# Shaping a minibinder for Hsp20

A phenylalanine on the N-terminal helix of heat-shock protein Hsp20 marks this site, lying in an oily stripe of leucines, isoleucines and a methionine. The binder was a helical protein of 94 residues. All structures and binding outcomes here were computed, and none came from an assay.

Target sequence: MHSNSLLDQIRKINLEMEHHFYRLFSPKHHLQSLPEERWQPYTDVYETKDAVVIKMELAGVKKEDLSVKLYENRLTIRGDRRDSAHAEKRIYHQVEINYSEFERVIILPETVREQAIKAEHKDGFLSITILKEPAQAVDKTLEIKVE

Starting binder: SEEEKEERNKALIEALKTLIRLLKISVEFAKEEENLELIKEVIDLGEFYFQEFLKFAPENHKKIDELIEEIIKLLEKLIKIYEKKKKEKEEKEQ

Predicted structure:
Amino acid sequence: MHSNSLLDQIRKINLEMEHHFYRLFSPKHHLQSLPEERWQPYTDVYETKDAVVIKMELAGVKKEDLSVKLYENRLTIRGDRRDSAHAEKRIYHQVEINYSEFERVIILPETVREQAIKAEHKDGFLSITILKEPAQAVDKTLEIKVE
Amino acid sequence: SEEEKEERNKALIEALKTLIRLLKISVEFAKEEENLELIKEVIDLGEFYFQEFLKFAPENHKKIDELIEEIIKLLEKLIKIYEKKKKEKEEKEQ
């Protein structure tokens, strides 16, 4: 019996182990809605002459599963990336994609007018553009339509 | 809920059974392999999964406890093979 063949068997079983690991530690076995254990989408925050832009990588997130809310200078972005459930059994060989809820809170430097902020979800990115024009106080939560 | 605990226990049992399969083959690998670093990596992999799965172990579950005892015995056997080969290599290099 040769060790290279046994090593290949170990590697194949390790792929099965990664499946069991994912199943036990998946968000649906983890008590729901613990923010520290949610997926954290990659996010850039950058500034241009006229705007502050938040650009978030959200591949696979549908518009209906995405919420952008503004209260005073607090921008809250929530969503859920769902694996399209199928009855078909799967044998995983590699699992790295995180399918879970997420929440990001961004504190803006000044209060923003409703008309000063726009959101677009395109090509797997959410782009939120905040114009630098003088802002007026917002005294209620605003739901920002994601185009 | 009680349904969530039963489902978690079922998943843990399958994970522990698969770990037993991994460790049994790892013991045979360690008997044939001369590269101590590879044997150590296999031991570390088995220990990593065992420590992680233990986090889900319920108290006083007969089947799960039996699987855990088997895993401990396999890990002890694997480590013993590693230590024997490490000693033999050190003697040859003298």
């Amino acid at each position: 019996m040769h060790s290279n063949s046994l090593l290949d068997q170990i590697r194949k079983i390790n792929l099965e182990m990664e499946h069991h690991f994912y199943r036990l530690f998946s968000p649906k076995h983890h008590l729901q809605s613990l923010p520290e254990e949610r997926w954290q989408p990659y996010t850039d925050v950058y500034e241009t002459k006229d705007a502050v832009v938040i650009k978030m990588e959200l591949a696979g997130v549908k518009k209906e599963d995405l919420s952008v809310k503004l209260y005073e200078n607090r921008l809250t972005i929530r969503g859920d990336r769902r694996d399209s459930a199928h009855a078909e059994k799967r044998i995983y060989h590699q699992v790295e994609i995180n399918y879970s809820e997420f929440e990001r809170v961004i504190i803006l430097p000044e209060t923003v007018r409703e008309q000063a902020i726009k959101a677009e979800h395109k090509d797997g990115f959410l782009s939120i553009t905040i114009l630098k024009e003088p802002a007026q106080a917002v005294d209620k939560t605003l739901e920002i339509k994601v185009e | 809920s009680e349904e969530e605990k039963e489902e978690r226990n079922k998943a843990l049992i399958e994970a522990l059974k698969t770990l037993i399969r991994l460790l049994k083959i790892s013991v045979e690998f360690a008997k044939e392999e001369e590269n101590l670093e590879l044997i150590k990596e296999v031991i570390d992999l088995g220990e990593f999964y065992f420590q992680e799965f233990l986090k889900f172990a319920p108290e006083n579950h007969k089947k799960i406890d039996e699987l855990i005892e088997e895993i401990i015995k396999l890990l002890e056997k694997l480590i013993k093979i590693y230590e024997k080969k490490k000693k033999e290599k050190e003697e040859k290099e003298q």

The binder's first two helices began along that stripe, from target L6 to F25. Replacements always refer to the binder, and each candidate was built from the running best and compared with it.

## F29->V and I79->T

Binder F29, in helix 1, lay against target S3, L6, L7 and I10, while I79, in helix 3, had no lasting contact. Together, F29->V and I79->T sharply reduced predicted affinity, and the starting design stayed. No reliable complex emerged. Threonine may have weakened the binder's own core, but neither replacement was tested alone.

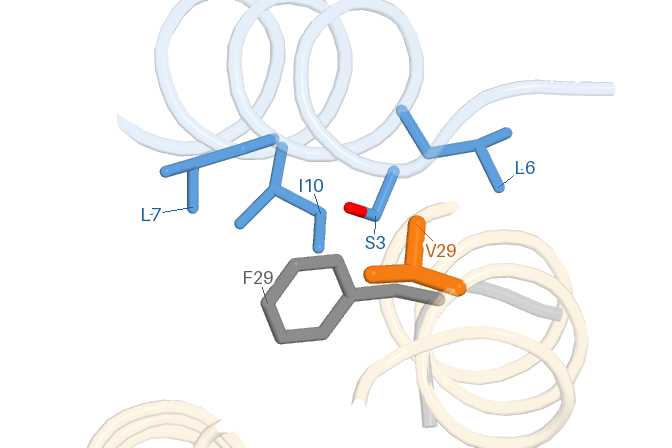
F29->V on the earlier pose beside target S3, L6, L7 and I10, with the old side chain gray, the new orange and the target blue. Only one of the repeated predictions is pictured each time, with dashes for its possible hydrogen bonds; the text goes by what most predictions agree on, which may be fewer bonds.

## I25->V, E37->T, D44->N and D65->N

Binder I25 met target L6, Q9, I10 and I13; the three acidic residues, in helices 2 and 3, had no persistent partners. Predicted binding grew, and this candidate became the running best. V25 kept the same neighbors, N44 grazed target R74, and binder F48 reached target V105. Shedding negative charge may have helped near target E47 and E110.

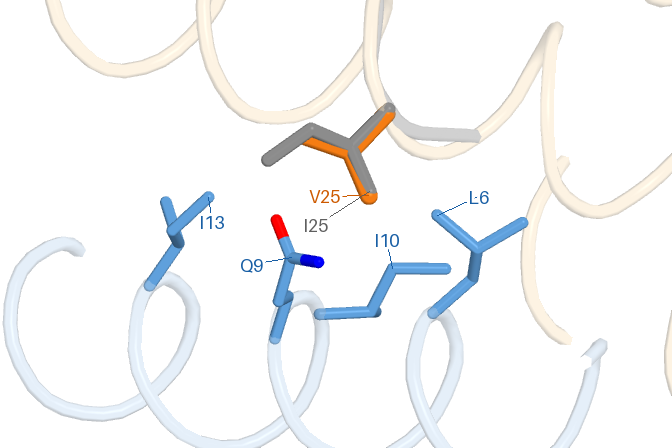
I25->V with target L6, Q9, I10 and I13.

## R8->F, F29->V and E41->M

Binder R8 brushed target L24 and Q32, F29 covered the start of the target helix, and E41 skimmed target E110. The replacements strengthened modelled binding and were all carried forward.

The binder settled differently: F8 rested on target L24, M41 on target P109, and V29 retained target L6, L7 and I10. Binder N35 gained a hydrogen bond to target E47. Nonpolar side chains probably suited the leucine and proline better than charges had. F29->V, also present in the first candidate, was evidently tolerable in this setting.

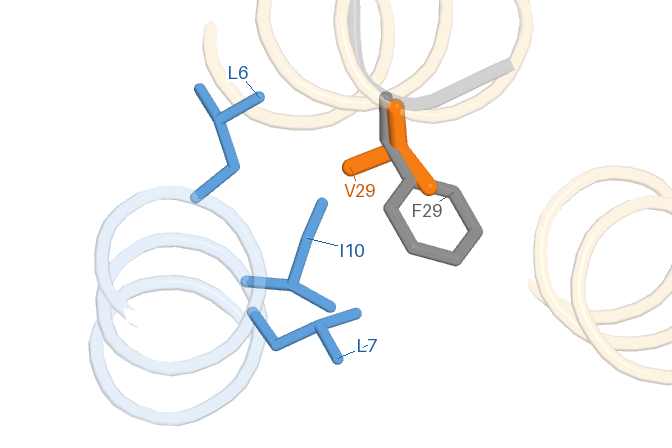
F29->V with target L6, L7 and I10.

## E7->I, L19->I, T37->D and N44->M

Binder E7 grazed target L31, and L19 touched target M17. By now binder T37 hydrogen-bonded to target E47, and N44 to the backbone of target L108 and P109. Predicted affinity went down steeply, with no dependable pose, and the candidate was dropped. Aspartate could repel target E47, and methionine cannot reproduce an amide's hydrogen bonds.

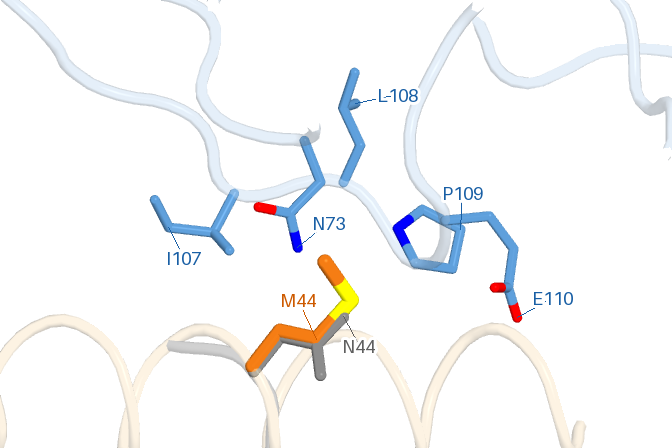
N44->M on the earlier pose, with target N73, I107, L108, P109 and E110.

## A11->Q, N44->K and F48->H

Binder A11 faced target L24, N44 held the target backbone, and F48 nestled among target F21, R74, V105 and I107. This candidate was predicted to bind far less strongly and was set aside. The binder moved; Q11 still met target L24, but K44 and H48 disengaged. Histidine was perhaps too polar for that largely hydrophobic pocket.

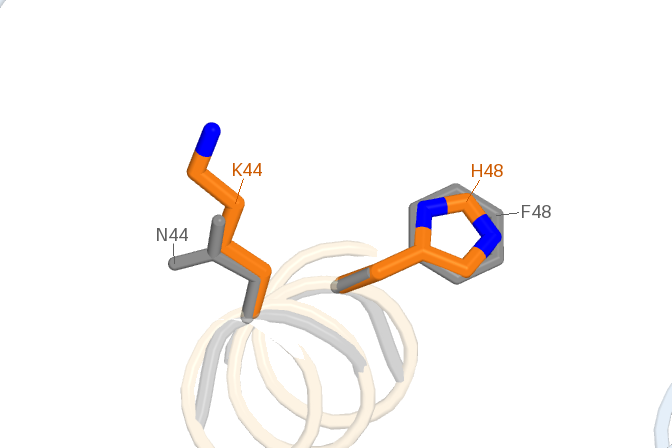
F48->H and N44->K, with the old binder overlaid on the new pose.

## L19->I and Y49->I

Binder L19 and Y49 both touched target M17, and Y49 also met target F21 and hydrogen-bonded to target N14. Swapped in, the isoleucines severely impaired computed binding and were discarded. The complex could not be placed with confidence. Isoleucine lacks tyrosine's reach and hydroxyl, though L19->I, shared with an earlier setback, may also have contributed.

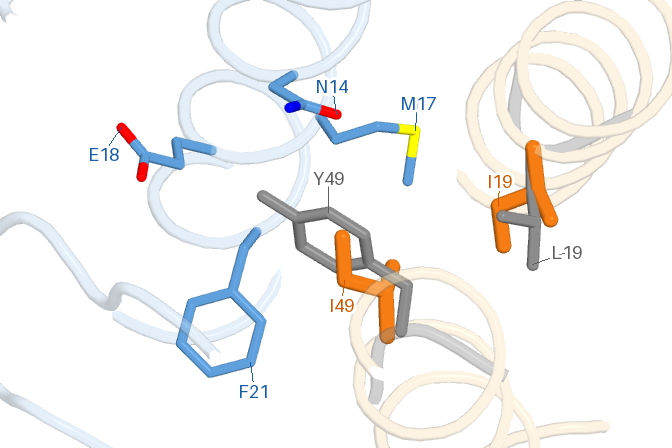
Y49->I and L19->I with target N14, M17, E18 and F21.

## R21->L and E32->P

Binder R21 formed a salt bridge with target E16 and leaned on target I13; E32, late in helix 1, touched target L6. The pair was strongly affinity-reducing in the model and was not kept. Both positions lost their partners. Leucine cannot form the salt bridge, and proline probably disturbed the helix, since nearby contacts also loosened.

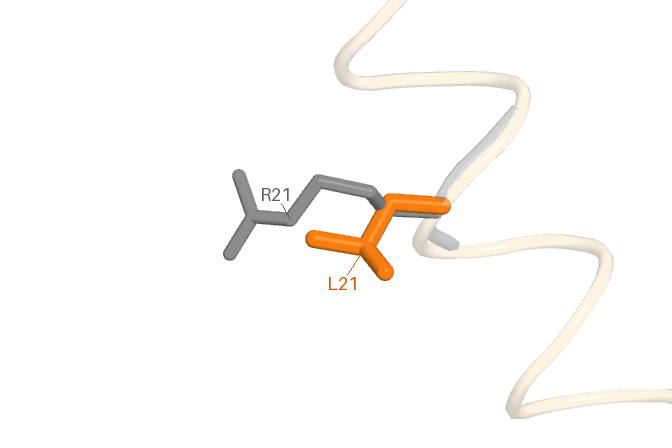
R21->L, with the old binder overlaid on the new pose.

## V25->F and F53->Y

Binder V25 sat against target L6, Q9 and I10, and F53 against target M17, L24 and F25. Predicted binding shrank greatly, leaving the running best unchanged. No trustworthy pose was found. A ring at 25 may have crowded the helices, while a hydroxyl at 53 would have entered oily surroundings.

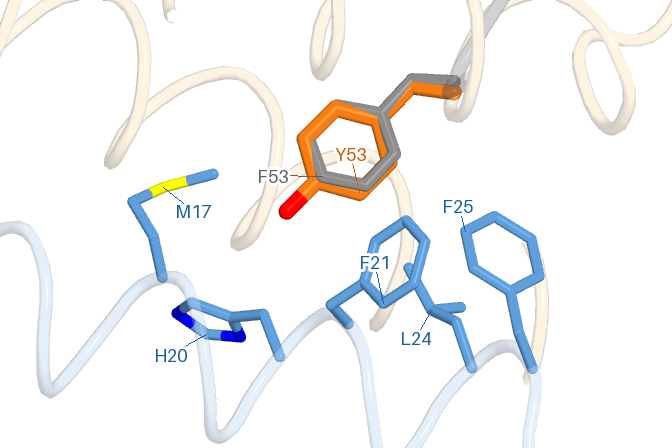
F53->Y on the earlier pose, with target M17, H20, F21, L24 and F25.

## L22->R, E28->D, L38->I and E52->D

Binder L22 contacted target I10 and I13, while binder E28, L38 and E52 met target L6, L7 and F21 respectively. The replacements greatly weakened modelled binding and were abandoned. The binder's placement became uncertain. Burying arginine against two isoleucines was a plausible cause, and the aspartates also shortened reach and favored helix less.

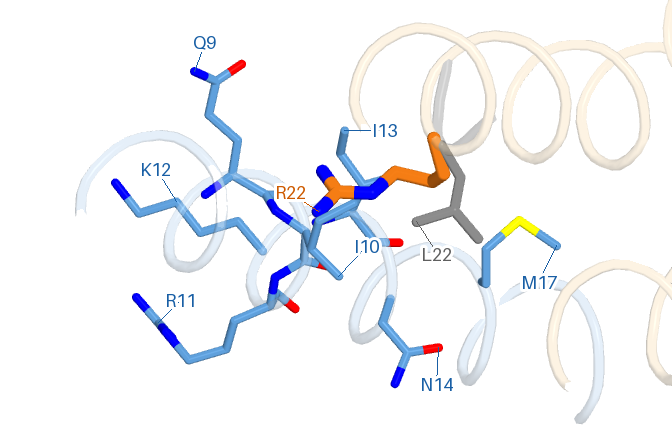
L22->R on the earlier pose, near target I10, I13, N14 and M17.

## T18->Y, V25->W, N35->Y and L45->Q

Binder T18 and N35 hydrogen-bonded to target H20 and E47 respectively; V25 lay by target I10, and L45 by target N14. Predicted affinity fell far, so none was retained. Y35 found target S3 and Q45 bonded to the backbone of target V105 and I107, but the bonds to target H20 and E47 vanished. Added bulk may have pried helix 1 away, as binder A15, L19 and E28 lost contacts.

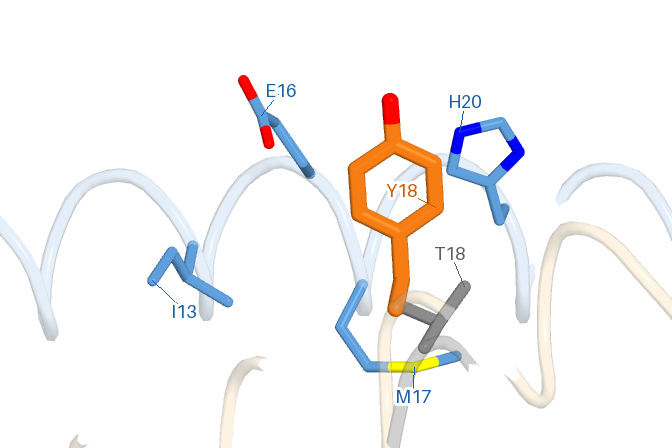
T18->Y with target I13, E16, M17 and H20.

## F48->Y and F53->M

In helix 2, binder F48 occupied the pocket of target F21, R74, V105 and I107, and F53 covered target M17, L24 and F25. This candidate was predicted to bind more strongly and became the running best. Y48 kept the pocket, M53 settled against target M17 and F21, and binder F8 extended to target F25. Flexible methionine may have eased the fit, although either replacement could have supplied the gain.

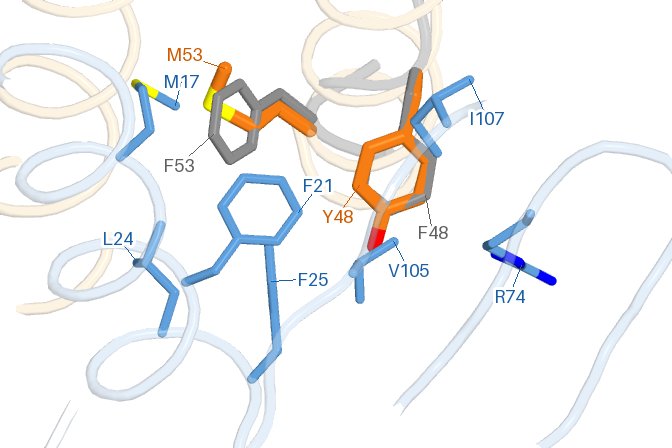
F48->Y and F53->M with target M17, F21, L24, F25, R74, V105 and I107.

## E7->N, S26->R and V29->L

Binder E7 rested on target L31, S26 skimmed target I10, and V29 met target L6 and L7. These replacements badly impaired predicted binding and were left out. N7 disengaged, R26 and L29 both reached target I10, and binder L22, V25 and E28 lost contacts. The longer side chains may have displaced their neighbors.

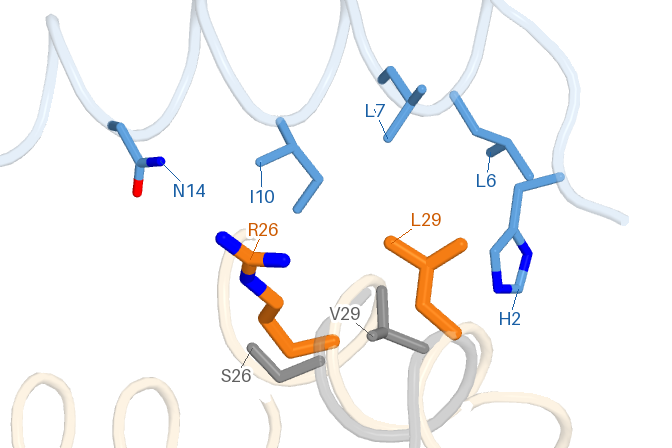
V29->L and S26->R with target H2, L6, L7, I10 and N14.

## A11->Y and V29->D

Binder A11 adjoined target L24, and V29 target L6 and L7. The combination was heavily affinity-reducing in the model and went no further. Y11 added target R23, but D29 put a charge against target L6, L7 and I10, probably at a desolvation cost. Binder E52 also lost a salt bridge to target R74.

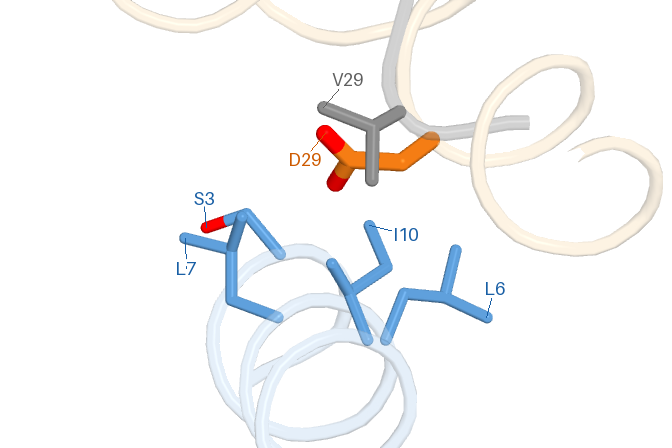
V29->D with target S3, L6, L7 and I10.

## E7->F, F8->L, V29->L and N44->I

Binder E7 touched target L31, F8 target L24 and F25, and V29 target L6 and L7; N44 bonded to the target backbone. Expected binding shrank substantially, and the running best stood. L29 spread its contacts, but F7 and L8 only grazed the target. I44 met target I107 without the backbone bonds, suggesting that hydrophobic contact could not substitute for them.

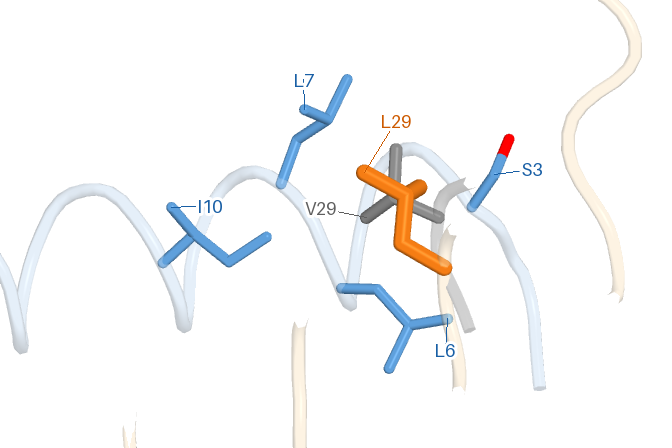
V29->L with target S3, L6, L7 and I10.

## A11->F and N44->Y

Binder A11 sat by target L24, while N44 lay against target I107 and bonded to the adjoining backbone. The two rings weakened predicted binding greatly and were not adopted. The binder slid: F11 met target R23, L24 and H30, Y44 disengaged, and both hydrogen bonds to target E47 disappeared. Either ring could have forced the move.

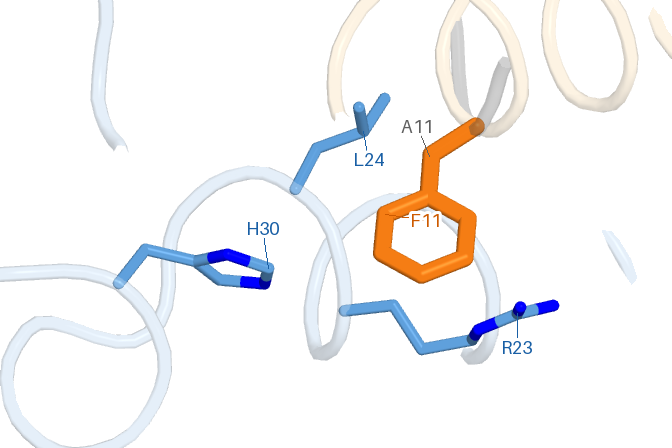
A11->F with target R23, L24 and H30.

## What the predictions favor

The best design carried R8->F, I25->V, F29->V, E37->T, E41->M, D44->N, F48->Y, F53->M and D65->N. Its interface was modelled confidently, and its predicted binding far exceeded the start's.

Final binder: SEEEKEEFNKALIEALKTLIRLLKVSVEVAKEEENLTLIKMVINLGEYYFQEMLKFAPENHKKINELIEEIIKLLEKLIKIYEKKKKEKEEKEQ

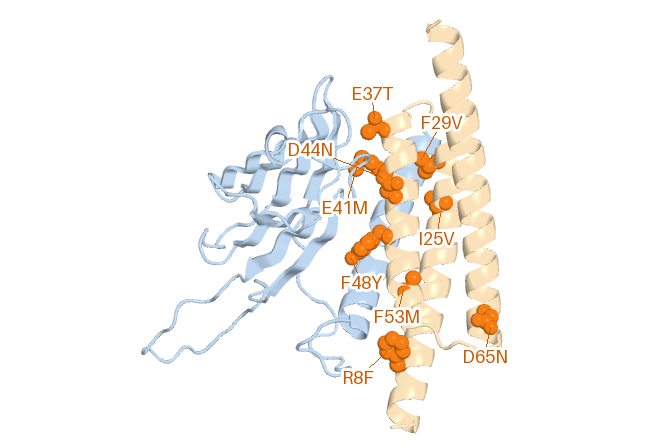
The final complex, with the target pale blue, the binder pale orange and changed side chains as orange spheres.

Replacements always came in groups, so individual preferences remained inferences. The predictions favored nonpolar cover along the target helix: binder L22, V25 and V29 over target L6, L7, I10 and I13; L19, Y49 and M53 around target M17 and F21; and F8 by target L24 and F25. Beside that helix, they favored phenylalanine or tyrosine at binder 48, against target V105 and I107, and methionine at 41, against target P109.

They also favored keeping the polar links: binder T18 to target H20, R21 to target E16, N35 and T37 to target E47, Y49 to target N14, and E52 to target R74. Every candidate that removed binder N44, partner to the backbone of target L108 and P109, fared far worse. The predictions argued against enlarging binder A11 or V25, putting charges at 22 or 29, introducing proline into helix 1, and trading hydrogen bonds for bulk.